# An antibody Fv against ribosomal protein uL29

The target is uL29 from Myxococcia, a protein of the large ribosomal subunit. The site considered here is mostly helical and combines an acid-rich stretch near the N-terminus with part of a later helix.

Target sequence: MSDVAEANALRERTDEELQSFIKEKQHELFRLRFQHFTGQLENTAKMKAVRREVARAKTLWAERHPSQRARLRAGGGEQGAES

Starting Fv: VH: EVQLQESGPSLVKPSQTLSLTCSVTGDSITSDSWSWIRKFPGNKLEYMGYIRIDGSTHYHPSLKSRISITRDTSKNQHYLQLSSVTTEDTATYYCANGNLDYWGEGTLVTVSA VL: DIVLTQSPATLSVTPGDSVSLSCRASQSIISSLHWYQQKSHESPRLLIKYASQLESGIPSRFSGSGSGTDFTLSINSVETEDFGMYFCQQSYRSDITFGGGTKLEIK

Structure prediction before any mutation:
């Protein structure tokens, strides 16, 4: 899927769905980072792809809710790494 | 600029299927999701449903058994079908994009014996 | 369903007055609230998205505020072209709903 098609598909998500998407992808990124740190991850391309998905989703959230941006970051789990 | 135009019959008999076409110009329908909204007498708006970029659909629960939204990418059109209509389906029908920032002109459909 | 309750149902004003229209959601929708204008024989026109973001091409006399459950559309110095129906709409959940509308009419 191209970056434009992925961005368009993401913009179809409701705010409730977007919150869930961000949380799920942050969890996946944490798991991939652990596998990489322990030497169990042979291909880091997936980690880069998930990081990009999280960044894209967070950008969309900030566009929708500028005053609510901090609420996502304070909402619990660890923040994903930024490249 | 993106323009939308509804077309179809203005009069439908009870128990028939209402079929409307939305023709889109100025952009490809594969770049967005597309919605149908209707306005009843008395100015009440109801969101009927939409078709996503991937072709999957979401419908208002009260209409789910009677509604179908489809598209033809080669004609740059999307369609509404509403089966088993009654006089309570009399409304002005609009097509719009997913974010509801582009709307068609609307078409009045009367359901009458 | 998320119910959006608009008040008042009708607002009679003289051009030049400043007005506020209310929309209340039955549950928190954060800032997923949008405002539309519909004049007679026209399609709805998006004015404000995400509670407070003015849509391109909309006059700056329109503004929106609120979050959570209580939202306001404000028109500073109503012009004759502003009379018509105003609707709020939520996009927090896939089952999108509209408010019942407020009619802005000349006194």
């Amino acid at each position: 899927m191209s970056d434009v098609a992925e961005a368009n598909a993401l913009r179809e998500r409701t705010d409730e769905e977007l919150q869930s998407f961000i949380k799920e992808k942050q969890h996946e990124l944490f798991r991939l980072r652990f596998q990489h740190f322990t030497g169990q991850l042979e291909n880091t391309a997936k980690m880069k792809a998930v990081r990009r998905e999280v960044a894209r989703a967070k950008t969309l959230w900030a566009e929708r809710h500028p005053s609510q941006r901090a609420r996502l970051r304070a909402g619990g789990g660890e923040q994903g790494a930024e490249s | 600029e993106v323009q939308l135009q509804e077309s179809g019959p203005s009069l439908v008999k009870p128990s028939q299927t209402l079929s409307l076409t939305c023709s889109v110009t100025g952009d490809s329908i594969t770049s967005d999701s597309w919605s149908w909204i209707r306005k009843f007498p008395g100015n009440k708006l109801e969101y009927m449903g939409y078709i996503r970029i991937d072709g999957s659909t979401h419908y208002h629960p009260s209409l789910k058994s009677r509604i179908s939204i489809t598209r033809d990418t080669s004609k740059n059109q999307h369609y509404l079908q509403l089966s088993s209509v009654t006089t309570e389906d009399t409304a002005t029908y609009y097509c719009a994009n997913g974010n509801l920032d582009y709307w068609g002109e609307g078409t009045l459909v009367t359901v009458s014996a | 369903d998320i119910v959006l309750t608009q008040s008042p149902a009708t607002l009679s004003v003289t051009p030049g007055d400043s007005v506020s229209l209310s929309c209340r959601a039955s549950q928190s929708i954060i800032s997923s609230l949008h405002w539309y204008q519909q004049k007679s024989h026209e399609s709805p026109r998006l004015l404000i998205k995400y509670a407070s973001q003015l849509e391109s091409g909309i006059p700056s006399r329109f503004s929106g505020s609120g979050s959570g459950t209580d939202f306001t559309l404000s028109i500073n110095s109503v012009e004759t072209e502003d009379f018509g129906m105003y609707f709020c709409q939520q996009s927090y959940r896939s089952d999108i709903t509209f408010g019942g509308g407020t009619k802005l009419e000349i006194k």

Nothing here has been tested at the bench: the structures and all effects on binding are model predictions.

Binder residues are marked HC (heavy chain) or LC (light chain), and unmarked residues are the target's. Numbering is sequential along each chain and follows no antibody scheme. Each variant is made from the baseline, the best design so far, and compared with it.

## The light-chain loops and CDR-H2

Q: The starting Fv has no reliable placement on the target, so its contacts are unknown. What is the expected effect of LC S31→I in CDR-L1 together with LC Y50→I in CDR-L2?

A: They are expected to diminish binding. The placement stays uncertain. Both changes remove a hydroxyl, which may matter on so polar a target, but neither can be singled out.

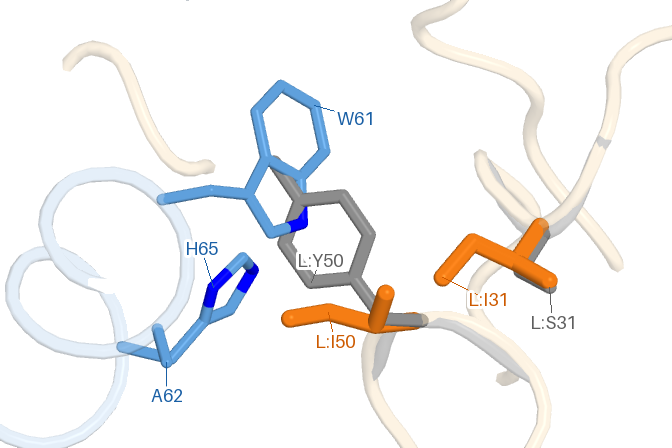
LC S31→I and LC Y50→I with W61, A62 and H65, the old binder laid onto the new pose; old side chains are gray, new ones orange and target residues blue. The close-ups each come from a single predicted structure, whose polar contacts are dashed; the text counts only contacts that most of the models share.

Q: Is pairing HC R52→G in CDR-H2 with LC Y92→E in CDR-L3, again without known contacts, predicted to improve, impair or maintain binding?

A: It is predicted to impair binding, and no dependable pose emerges. Removing a positive charge while adding a negative one may suit an acidic site poorly.

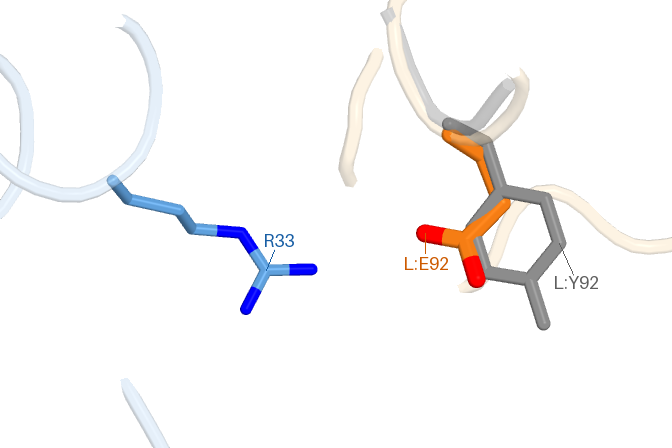
LC Y92→E with target R33, the old binder laid onto the new pose.

Q: True or false: LC R93→K, at a CDR-L3 position whose partners are not established, would outperform the baseline.

A: False, the two are predicted to roughly tie. The swap preserves the charge and leaves the pose unresolved. It is not kept.

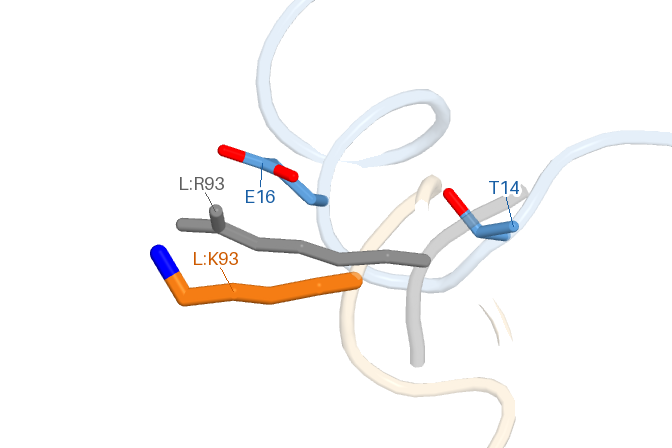
LC R93→K with T14 and E16.

Q: What should we expect from LC S31→L alone, where the serine has no assignable contact?

A: Weaker predicted binding, with the Fv still not firmly placed. Both variants with a larger, hydrophobic residue here fare worse, which hints at a preference for something small or polar. The starting Fv remains the baseline.

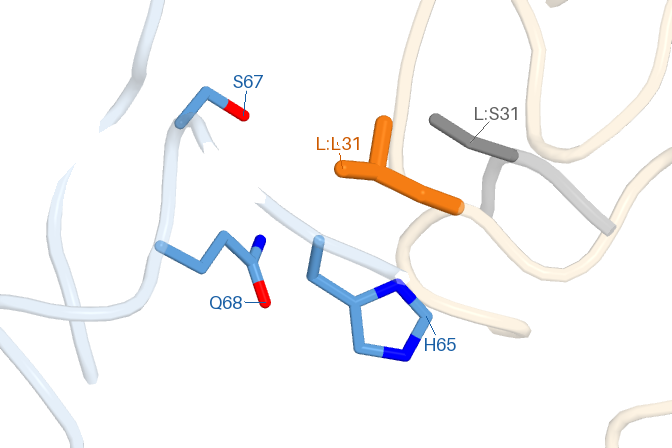
LC S31→L with H65, S67 and Q68.

## The CDR3 and CDR1 loops

Q: HC N99 lies in CDR-H3, with no known target partner. Is HC N99→R likely to help, hurt or make no difference?

A: It is predicted to improve binding and becomes the baseline. The Fv now has a pose from which contacts can be read, yet the arginine itself holds no consistent contact. General attraction to the acidic stretch is possible, but the contacts do not explain the gain.

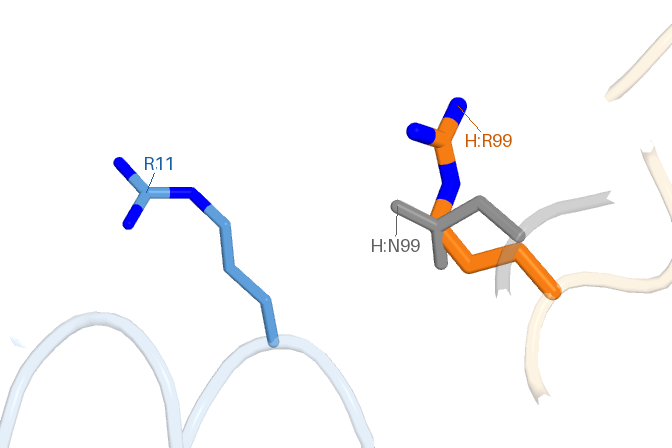
HC N99→R with R11.

Q: LC Y92 rests against D15, and its backbone hydrogen-bonds to that of E16. True or false: LC Y92→I would beat the baseline.

A: False, it is predicted to underperform, and the pose becomes uncertain. Isoleucine has the same backbone groups, so the aromatic ring probably matters, perhaps by covering D15 and steadying the loop.

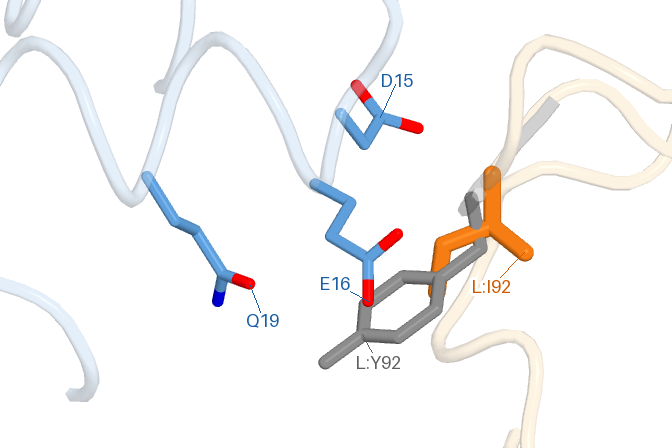
LC Y92→I with D15, E16 and Q19.

Q: HC S33 in CDR-H1 lies against E12, while LC S32 in CDR-L1 hydrogen-bonds to D15. What is the expected effect of HC S33→R with LC S32→V?

A: They are expected to diminish binding sharply. The Fv loses its defined placement. Arginine complements E12 in charge but may be too large here, and valine has no hydroxyl to offer D15. Either or both could be responsible.

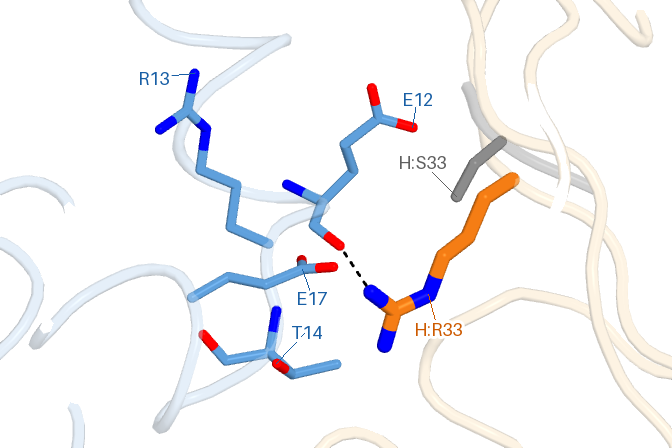
HC S33→R with E12, R13, T14 and E17.

Q: LC R93 lies against E16 and forms a salt bridge with it. LC S94 hydrogen-bonds to T14 and E17, and through its backbone to E16. How is predicted binding likely to respond to LC R93→K with LC S94→T?

A: Predicted binding improves, and both changes join the baseline. The lysine keeps the salt bridge. The threonine hydrogen-bonds to T14 and E16, retains the backbone bond and rests against E17. LC I96 gains contact with T14, while HC R52 leaves E12.

Threonine's extra methyl may give a snugger fit without sacrificing the hydroxyl. However, LC R93→K was tried alone only on the unplaced starting Fv, so the credit belongs to the pair.

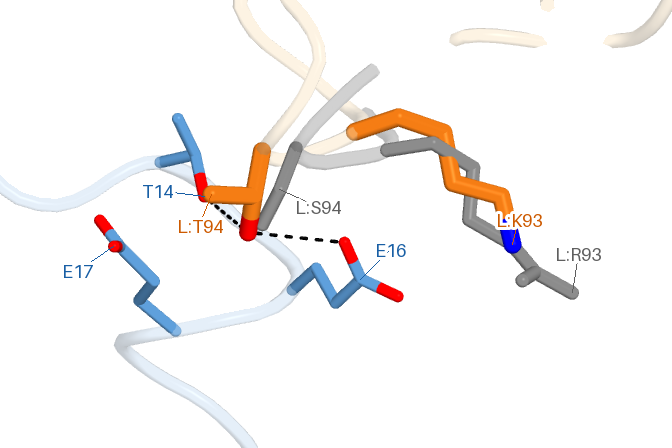
LC R93→K and LC S94→T with T14, E16 and E17.

## CDR-H2 and the N-terminal helix, with CDR-L3

Q: HC I53 in CDR-H2 sits against N8 and A9. True or false: HC I53→Y would outperform the baseline in predicted binding.

A: False, it is predicted to do far worse, and the model can no longer place it reliably. The shallow helix surface around A9 may accommodate an aliphatic side chain but leave too little room for a ring.

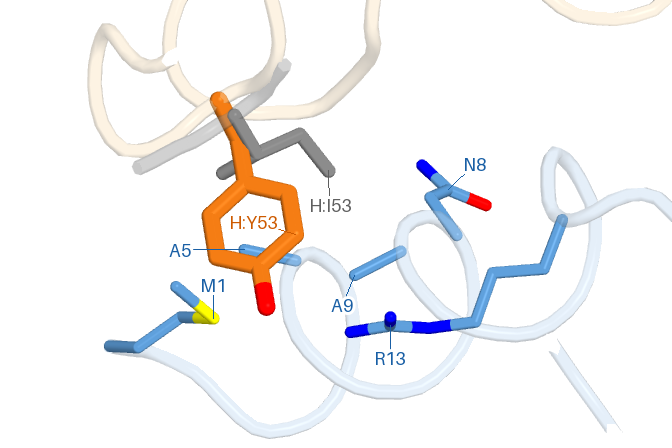
HC I53→Y with A5, N8, A9 and R13, the variant laid onto the earlier design's pose.

Q: What is expected when HC I53→Y, at that N8 and A9 contact, is combined with LC Y92→H, where the tyrosine touches D15 and shares a backbone hydrogen bond with E16?

A: A large drop in predicted binding, again without a settled pose. The HC change does comparable harm alone, so this says little about the histidine beyond its failure to compensate.

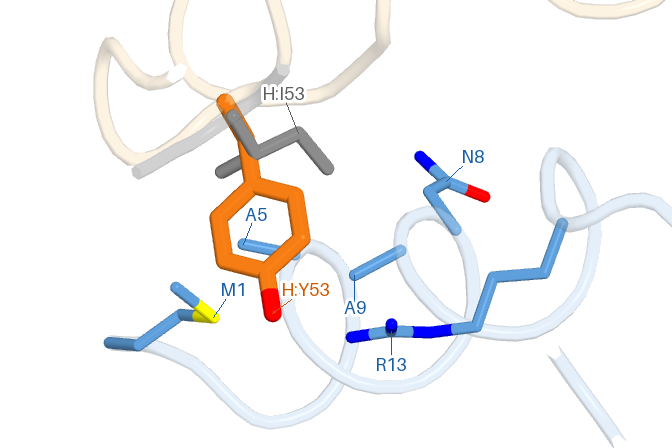
HC I53→Y with A5, N8, A9 and R13, this variant also laid onto the earlier design's pose.

Q: HC I53→Q alters the same helix contact, and LC T94→S replaces the threonine that engages T14, E16 and E17. Are they predicted to improve, impair or maintain binding?

A: They are predicted to impair it severely, leaving no trustworthy pose. Glutamine puts a polar group against A9, and serine gives up threonine's methyl. The two effects cannot be separated, though every variant lacking HC I53 fares far worse. The baseline is unchanged.

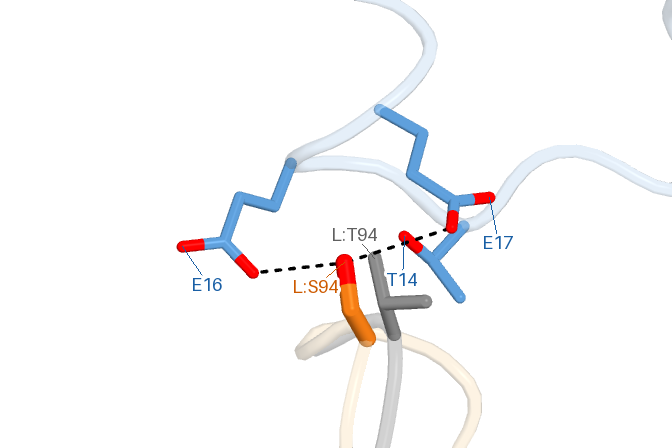
LC T94→S with T14, E16 and E17.

## CDR-H3 and the acidic stretch

Q: HC G98 makes no lasting contact with the target. True or false: HC G98→K would outperform the baseline.

A: True, and by a wide predicted margin, making it the new baseline. The lysine lies along E12 and forms a salt bridge with E17. HC D32 now meets N8, and HC R99 meets E12. Meanwhile, HC R52 loses its salt bridge to E17, HC I53 leaves N8, and LC T94 loses its hydrogen bond to T14.

A long, positive side chain probably fills space that glycine leaves empty between two glutamates, which seems to outweigh those losses.

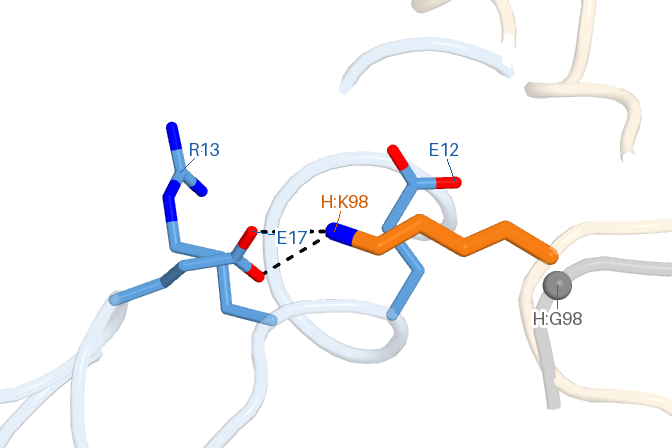
HC G98→K with E12, R13 and E17.

Q: With HC K98 lying along E12 and paired with E17, what is the expected effect of HC K98→I?

A: It is expected to diminish binding greatly. Isoleucine still touches E12 but cannot form the salt bridge. HC S31 loses its backbone hydrogen bond to N8, and HC D32 moves away from both N8 and the like-charged E12. Since glycine and isoleucine both trail lysine by far, charge and reach appear to matter more than bulk alone. The lysine stays.

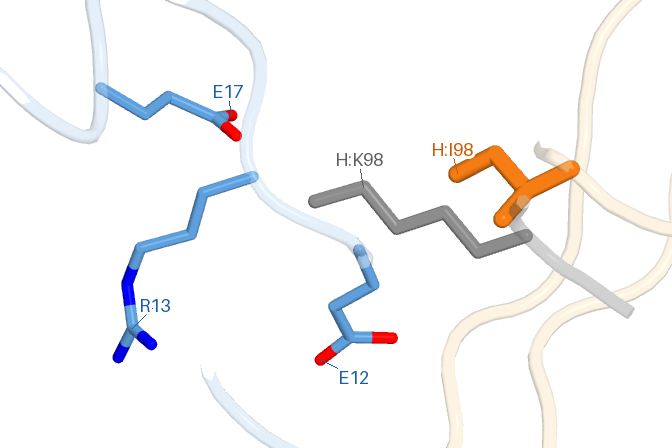
HC K98→I with E12, R13 and E17.

## CDR-L3 and CDR-L1

Q: LC D95 in CDR-L3 has no regular target partner. Would LC D95→H raise, lower or maintain predicted binding?

A: It is predicted to roughly maintain binding and is not adopted. Histidine finds no regular partner either, although LC Y92 gains a backbone hydrogen bond with D15. Removing a negative charge seems to matter little this far from the target.

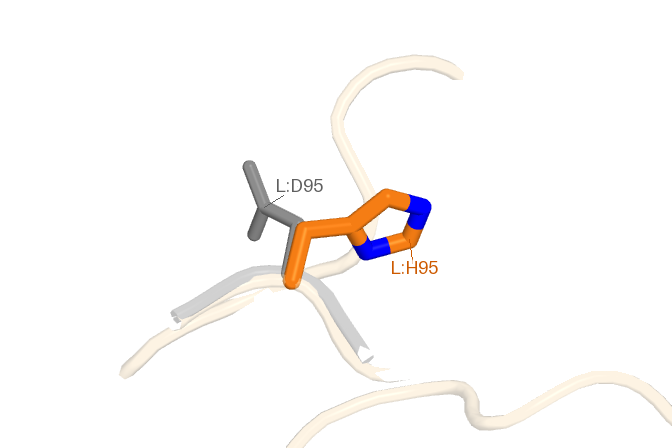
LC D95→H, with no target residue close enough to be drawn.

Q: LC I29 only grazes D15 and H65, while LC I30 rests on W61, H65 and Q68. True or false: LC I29→L with LC I30→V would outperform the baseline.

A: False, they are predicted to come out about even, so the baseline stands. Leucine grazes the same residues, and the shorter valine keeps H65 and Q68 but loses W61. This patch appears to tolerate modest aliphatic swaps.

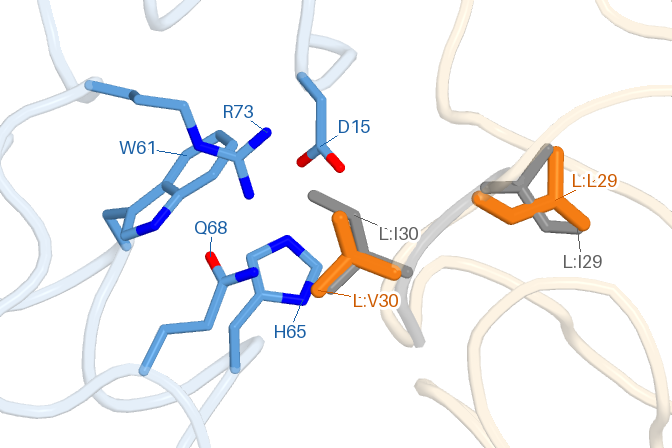
LC I29→L and LC I30→V with D15, W61, H65 and Q68.

## The whole interface

The best design carries HC G98→K, HC N99→R, LC R93→K and LC S94→T. It is predicted to bind far better than the starting Fv, with a confidently modelled interface.

Final Fv: VH: EVQLQESGPSLVKPSQTLSLTCSVTGDSITSDSWSWIRKFPGNKLEYMGYIRIDGSTHYHPSLKSRISITRDTSKNQHYLQLSSVTTEDTATYYCANKRLDYWGEGTLVTVSA VL: DIVLTQSPATLSVTPGDSVSLSCRASQSIISSLHWYQQKSHESPRLLIKYASQLESGIPSRFSGSGSGTDFTLSINSVETEDFGMYFCQQSYKTDITFGGGTKLEIK

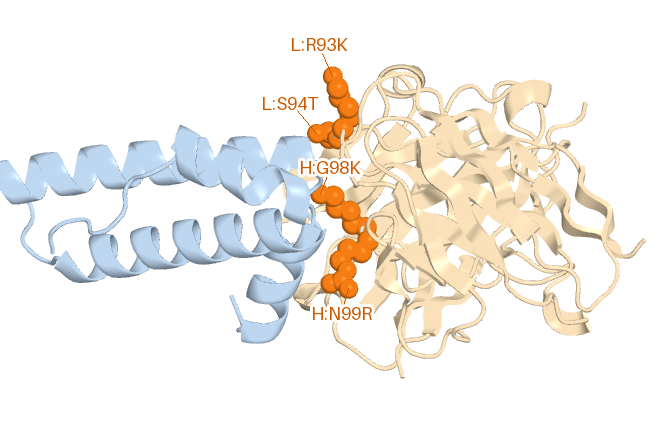
The final complex, target pale blue and binder pale orange, with side chains that differ from the start as orange spheres.

The predictions favor a binder that meets the acidic E12, D15, E16 and E17 with well-placed positive charges and hydroxyls. The clearest preference is for a long, positive side chain, HC K98, reaching E17. Beside it, HC R99 lies against R11 and E12. Hydrogen bonds run from HC S33 to E12, HC Y50 to E17, LC S32 to D15 and LC T94 to E16. The backbones of LC S91 and LC Y92 pair with those of D15 and E16, and the ring of LC Y92 covers D15.

On the flanks, the predictions favor medium-sized aliphatic residues: HC I53 on A5 and A9, and LC I30 on W61, H65 and Q68. LC Y50 hydrogen-bonds to R64, and the backbone of LC S31 to H65.

They disfavor tyrosine at HC 53, isoleucine at HC 98 or LC 92, and larger hydrophobic residues at LC 31, though that last test lacks a reliable pose. Replacing the HC S33 and LC S32 serines together is also costly in the model, even with an arginine among the replacements. Positive charge appears to help only where it fits.